Mutating a nanobody against a ribonuclease P protein

The target is the ribonuclease P protein component from Candidatus Peregrinibacteria.

Target sequence: MEGMSGCATLSSVMDISRLRGRKICSRVLMQGRVWKGKHMMIRWLSGAPRHPAADPKKVAVYVGVLASAKLDKSAVRRNRMRRRCREALRIELKERSVLPTLQLLLSPRSSSLTCDFTDILTDVRSFLSLHGLP

Starting nanobody, numbered sequentially along its chain: EVQLVESGGGVVQPGGSLRLSCAASGSTISDYNIAWYRQAPGKQRELVALIESDGIPNSADSVKGRFTISRVNAKDTVYLQMNSLRPEDTALYYCYMFNSLRGRFSDYWGQGTLVTVSS

Predicted complex (target, then binder):
Amino acid sequence: MEGMSGCATLSSVMDISRLRGRKICSRVLMQGRVWKGKHMMIRWLSGAPRHPAADPKKVAVYVGVLASAKLDKSAVRRNRMRRRCREALRIELKERSVLPTLQLLLSPRSSSLTCDFTDILTDVRSFLSLHGLP
Amino acid sequence: EVQLVESGGGVVQPGGSLRLSCAASGSTISDYNIAWYRQAPGKQRELVALIESDGIPNSADSVKGRFTISRVNAKDTVYLQMNSLRPEDTALYYCYMFNSLRGRFSDYWGQGTLVTVSS
């Protein structure tokens, strides 16, 4: 229970939204900065997406995960890779009390299917620490 | 409501063993991934071990070979077997479980159980 009427909840860790829309995702793909991990790549931009799905006053991390048939032909395996990477990101983001507004597009590598989940968490932690989110 | 209750913490000499338990109530654990985290005073909380819903265990490098996570879904309980304990393993140990169901992320934390490794 927060106990403080509105003051300490301005930066909620529950503000993780989906990065949605072909144009928005293409912008992150084309113009985003690239971080390469052992089990995924992350493309990212600062700020909120310029689109009706985004609330410009909301402090949030917008997350998309791209796993095409080129990565793996099995939809089941692609869904597992997406889920594992998204879960790892959510866990690590929720450990932080203050979050900047970011647009993230995660691209799993095929190794994310079977590697230890702790290794996926390590990738995410490394990304966050490198960009000033310890 | 869903609750996680850890037990099994205590004081043990270096080289000793402890077994931690995490019992869930208000939900079954079968669809959840479950992890043990630890936090020493003045340090960031860190992952120790994790067991996925399909039963695949893994451990952080710092405890690999010494700590083993396991689950018994019929008892809604997860265990952490801690062997060859060292003073640096002294910490408050938390149980954490999470899943994504139909795109909805859900997670729960326990209150923690204290492990002290000292001579």
């Amino acid at each position: 229970m927060e106990g403080m009427s509105g003051c300490a909840t301005l930066s909620s860790v529950m503000d993780i939204s989906r990065l949605r829309g072909r144009k928005i995702c293409s912008r992150v793909l084309m113009q985003g900065r690239v971080w390469k991990g052992k089990h995924m790549m992350i493309r990212w931009l600062s700020g909120a997406p310029r689109h009706p799905a985004a609330d410009p006053k909301k402090v949030a991390v917008y997350v998309g995960v791209l796993a095409s048939a080129k990565l793996d032909k099995s939809a089941v395996r692609r869904n597992r890779m997406r889920r594992r990477c998204r879960e790892a990101l959510r866990i690590e983001l929720k450990e932080r009390s203050v979050l900047p507004t970011l647009q993230l597009l995660l691209s799993p590598r095929s190794s994310s299917l079977t590697c230890d989940f702790t290794d996926i968490l390590t990738d995410v932690r490394s990304f966050l620490s490198l960009h000033g989110l310890p | 409501e869903v609750q996680l209750v850890e037990s099994g913490g205590g004081v043990v000499q270096p080289g000793g063993s402890l077994r931690l338990s995490c019992a869930a109530s208000g939900s079954t654990i079968s669809d959840y991934n479950i992890a043990w985290y630890r936090q020493a005073p003045g340090k960031q909380r860190e992952l120790v071990a994790l067991i996925e819903s399909d039963g695949i265990p893994n451990s952080a490098d710092s405890v690999k070979g010494r700590f083993t996570i396991s689950r018994v879904n019929a008892k809604d309980t997860v265990y952490l077997q801690m062997n060859s304990l060292r003073p640096e393993d002294t910490a408050l140990y938390y149980c954490y479980m999470f899943n994504s169901l139909r795109g909805r992320f859900s997670d729960y934390w326990g209150q923690g159980t204290l492990v002290t490794v000292s001579s």

All structures and outcomes here come from computed predictions of the interface, not from measurements of binding.

What happens with N to D at position 99 and D to E at position 107, both in the binder's CDR3? N99 only grazes target E87, while D107 forms a salt bridge with target K94.

Result: The pair is predicted to be severely damaging, and the starting design remains the incumbent, the best so far. No reliable binding pose emerges. D99 may be repelled by E87, or the longer E107 may fit poorly against K94, but the two effects cannot be separated.

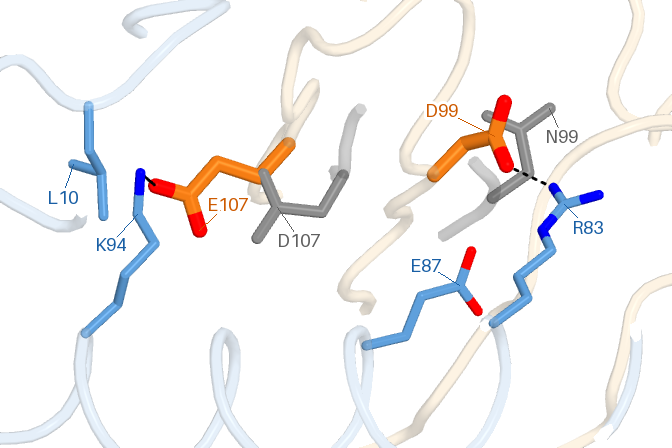
N to D at position 99 and D to E at position 107, with old side chains in gray, new ones in orange, and target L10, R83, E87 and K94 in blue. These views use one predicted model apiece and draw its polar contacts as dashes; a bond that most other predictions lack is treated as absent in the text.

How does N to S at position 58 fare? In CDR2, N58 rests against target D116, a loop residue, and T118 in the adjoining helix.

Result: This design comes out ahead in the prediction and becomes the incumbent. S58 touches the same target residues, while binder S100 loses its contact with target R83. The contacts do not explain the gain.

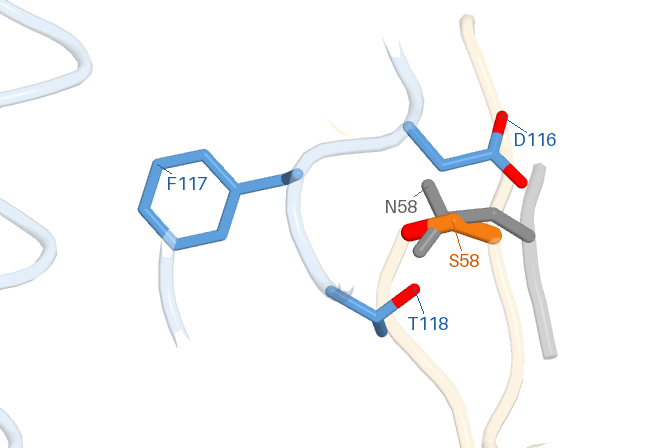
N to S at position 58, beside target D116, F117 and T118.

What about S to K at position 100? This CDR3 serine lies against target E87 and hydrogen bonds to it through both backbone and side chain.

Result: The mutation is predicted to be highly damaging, leaving no trustworthy pose. Lysine might seem a natural partner for glutamate, but E87 shares its helix with target R83, R86 and R90. A long, positive side chain may be crowded or repelled there.

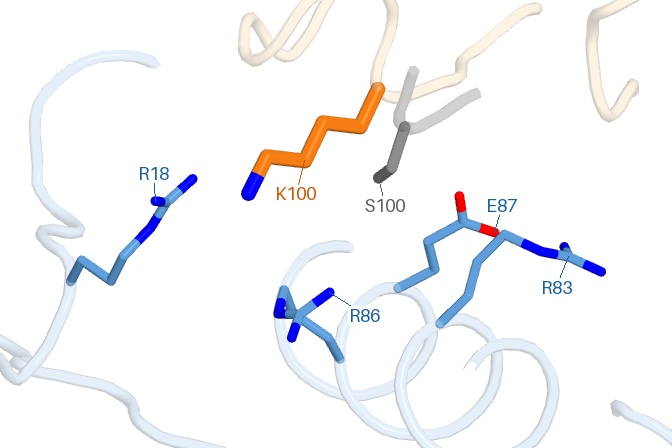
S to K at position 100, with target R18, R83, R86 and E87.

What follows from N to H at position 33 together with L to V at position 101? N33 in CDR1 hydrogen bonds to target E87, whereas L101 in CDR3 has no lasting contact with the target.

Result: The design falls far behind in the prediction. Neither H33 nor V101 holds a steady contact. The lost hydrogen bond is the likelier cause, since a histidine ring may not reproduce the geometry of asparagine's amide, though neither mutation is tested alone.

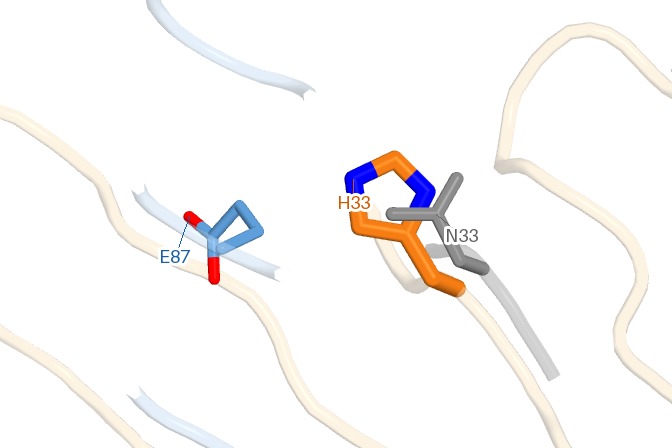
N to H at position 33, next to target E87.

How does CDR3 respond to F to N at position 98 and F to L at position 105? Binder F98 sits against target E87, I91 and F117, and F105 leans on target R90.

Result: Heavy damage is predicted, and the binder cannot be placed with confidence. F98 spans hydrophobic residues from separate target helices, a job that probably suits a small polar amide poorly. Losing the ring at position 105 may also contribute.

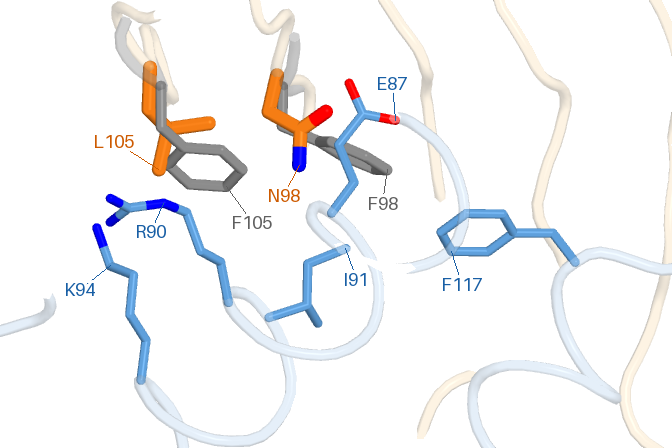
F to N at position 98 and F to L at position 105, overlaid on the earlier design's pose with target E87, R90, I91, K94 and F117.

What if S to Y at position 59 accompanies Y to W at position 96? S59 in CDR2 just brushes target T118, and Y96 in CDR3 lies against target I91.

Result: This design comes out far behind the incumbent, with no dependable pose predicted. Both mutations add bulk, so crowding is a plausible reason, and it could arise at either site.

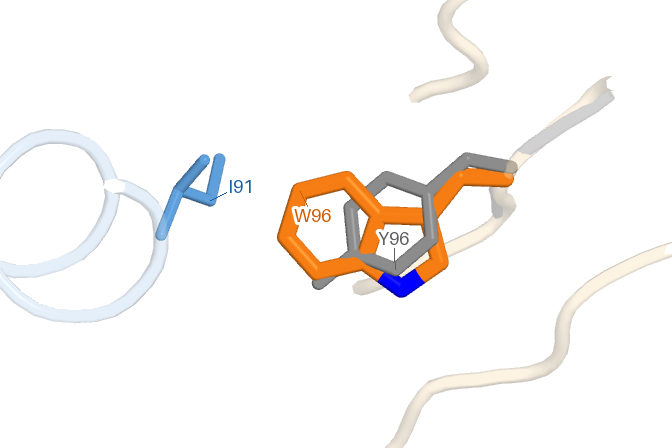
Y to W at position 96, overlaid on the earlier design's pose beside target I91.

What is the effect of E to Q at position 52 with F to L at position 98? E52 in CDR2 makes a salt bridge with target R84 and touches target F117. Binder F98 contacts target E87, I91 and F117.

Result: Together they are predicted to be strongly damaging, and no convincing complex forms in the model. Glutamine keeps glutamate's shape without its charge, and leucine stays hydrophobic without phenylalanine's broad face. Either loss could be responsible.

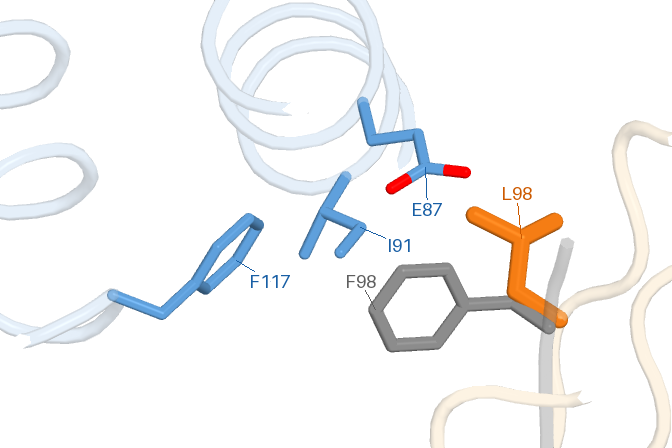
F to L at position 98, superimposed on the earlier design's pose with target E87, I91 and F117.

And if E to Q at position 52 is paired with D to E at position 107? In the incumbent, E52 pairs with target R84 and rests on F117, while D107 pairs with target K94.

Result: The prediction puts this design far behind and settles on no pose. Salt bridges toward both ends of a target helix may be disturbed, one by lost charge and the other by added length. Each mutation has now appeared in two damaging pairs, which casts suspicion on both without isolating either.

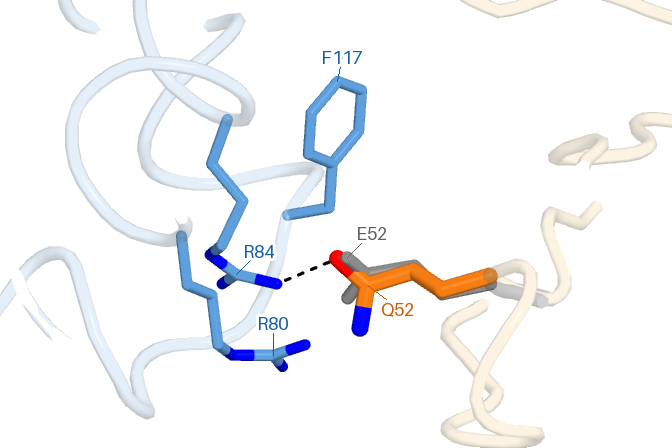
E to Q at position 52, with target R80, R84 and F117.

What does E to W at position 52 do by itself? It puts a large aromatic ring in place of the glutamate that meets target R84 and F117.

Result: Tryptophan is predicted to be very damaging, and the binder's placement becomes uncertain. This single mutation shows that position 52 matters in its own right. Any packing the ring could offer F117 probably fails to offset the lost salt bridge or the extra bulk.

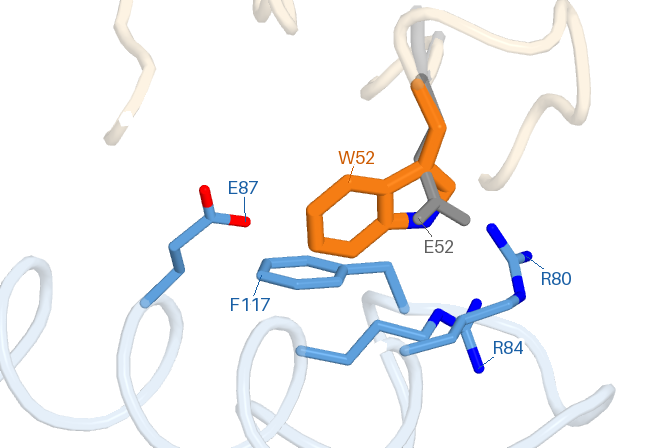
E to W at position 52, laid over the earlier design's pose with target R80, R84, E87 and F117.

How do S to P at position 53 and L to R at position 101 fare? Neither S53 in CDR2 nor L101 in CDR3 keeps a steady contact with the target.

Result: The pair is predicted to be advantageous, and both mutations join S58 in the new incumbent. P53 and R101 make no steady target contacts either, so the reason is unclear. Proline might stiffen the loop between binder E52 and D54, or arginine might suit an exposed site better than leucine.

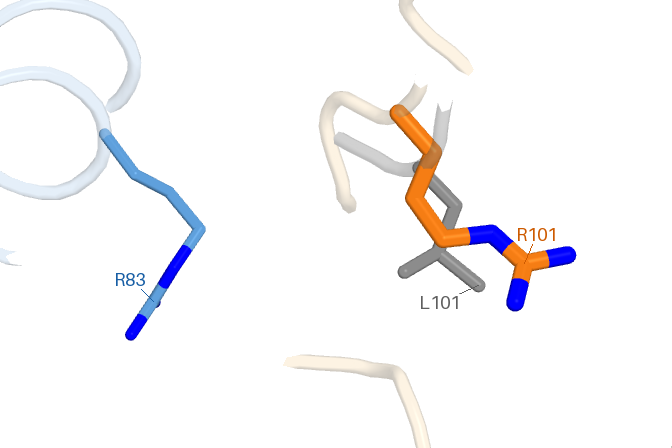
L to R at position 101, shown with target R83.

What comes of Y to G at position 96 and F to E at position 98? Both CDR3 rings touch target I91, and F98 also reaches target E87 and F117.

Result: The design lands far behind in the prediction, without a credible pose. Glycine removes one ring, and glutamate replaces the other with a negative charge near target E87. Together they probably dismantle the hydrophobic center of the interface.

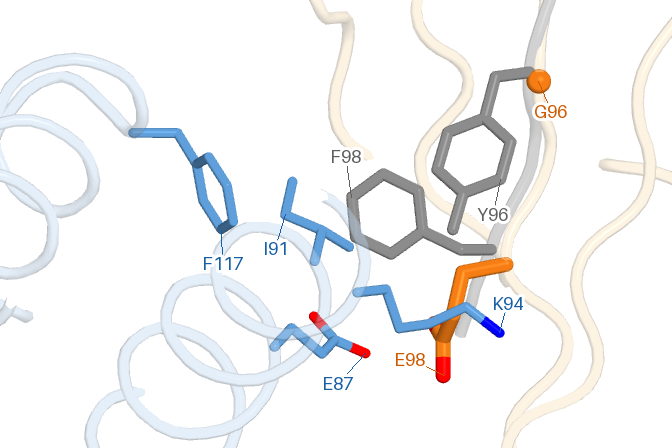
Y to G at position 96 and F to E at position 98, overlaid on the earlier design's pose with target E87, I91, K94 and F117.

What about I to M at position 34 with S to Q at position 58? I34 in CDR1 has no persistent target contact, and S58 lies against target D116 and T118.

Result: This design comes out ahead in the prediction, and both mutations pass into the incumbent. M34 still makes no steady contact. Q58 touches target D116, F117 and T118, and hydrogen bonds to the backbone of F117 and T118 and to the T118 side chain. Glutamine's longer reach probably permits bonds that asparagine and serine did not make, although an indirect contribution from M34 cannot be excluded.

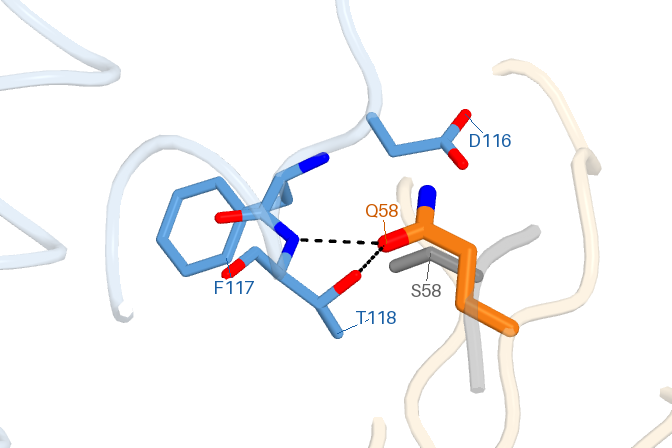
S to Q at position 58, beside target D116, F117 and T118.

How does S to N at position 100 compare? In the current incumbent, S100 rests on target E87 and hydrogen bonds to it through the binder's backbone.

Result: Asparagine is predicted to be tolerated, finishing about level, so the incumbent keeps S100. N100 preserves the packing and backbone bond with E87 and adds a contact with target R86, to no evident benefit. Given the earlier lysine result, this site seems to suit small, neutral, polar side chains.

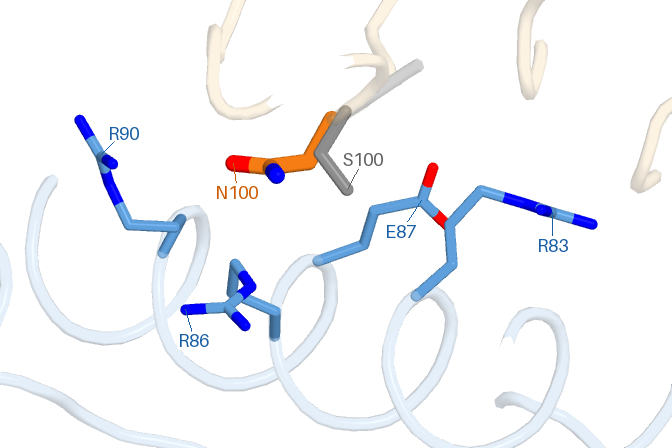
S to N at position 100, with target R83, R86, E87 and R90.

What happens with F to V at position 98 and S to Y at position 100? Both original binder residues touch target E87, with S100 supplying its backbone hydrogen bond and F98 extending to target I91 and F117.

Result: Severe damage is predicted, and no reliable pose is found. Valine may be too short to span the hydrophobic patch, and tyrosine too large for serine's place. Their shares of the loss are unknown.

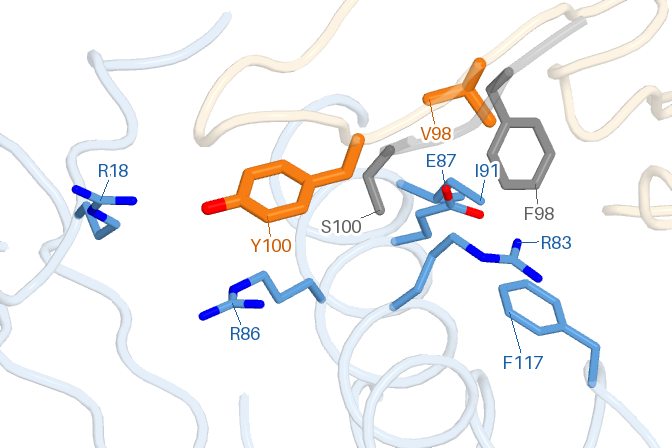
F to V at position 98 and S to Y at position 100, with target R18, R83, R86, E87, I91 and F117.

How does CDR2 respond to L to F at position 50 and D to I at position 54? Binder L50 touches target F117, and D54 forms a salt bridge with target R80.

Result: The design comes out far behind in the prediction, and its pose shifts. F50 still meets F117, but I54 has no steady contact. Binder E52 also loses its packing against F117, as does binder F105 against target I91. The missing salt bridge, a push from the larger ring, or both could account for the shift.

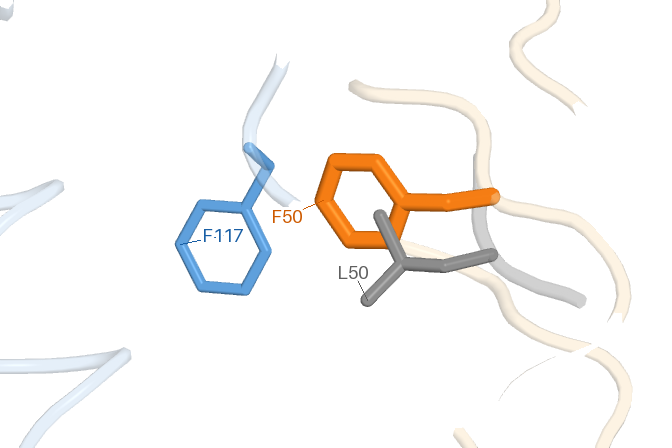
L to F at position 50, next to target F117.

Which design is best overall? It carries I to M at position 34, S to P at position 53, N to Q at position 58 (by way of serine) and L to R at position 101. It comes out far ahead of the starting nanobody, with a confidently predicted interface.

Final sequence: EVQLVESGGGVVQPGGSLRLSCAASGSTISDYNMAWYRQAPGKQRELVALIEPDGIPQSADSVKGRFTISRVNAKDTVYLQMNSLRPEDTALYYCYMFNSRRGRFSDYWGQGTLVTVSS

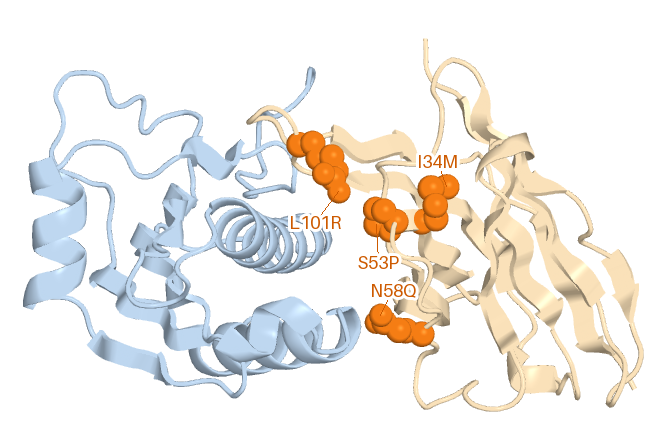
The whole final complex, with the target in pale blue, the binder in pale orange and side chains that differ from the start as orange spheres.

What does this target want from a binder? The predictions favor a hydrophobic center, with aromatic Y96, F98 and F105 gathered around target I91, and L50 joining F98 on target F117. Complementary charges surround it: binder E52, D54 and D107 pair with target R84, R80 and K94 respectively, and framework R45 pairs with target E95.

They also favor hydrogen bonds to target E87 from binder N33 and from the backbone of a small, neutral residue at position 100, either serine or asparagine. Glutamine at position 58 appears well suited to reach the backbone of target F117 and T118.

The clearest things to avoid are tryptophan at binder position 52 and lysine at position 100, each predicted to be very damaging alone. With less certainty, the paired mutations argue against shrinking or enlarging the central hydrophobic residues, replacing N33, or altering the charge or length of the binder's salt-bridging acids.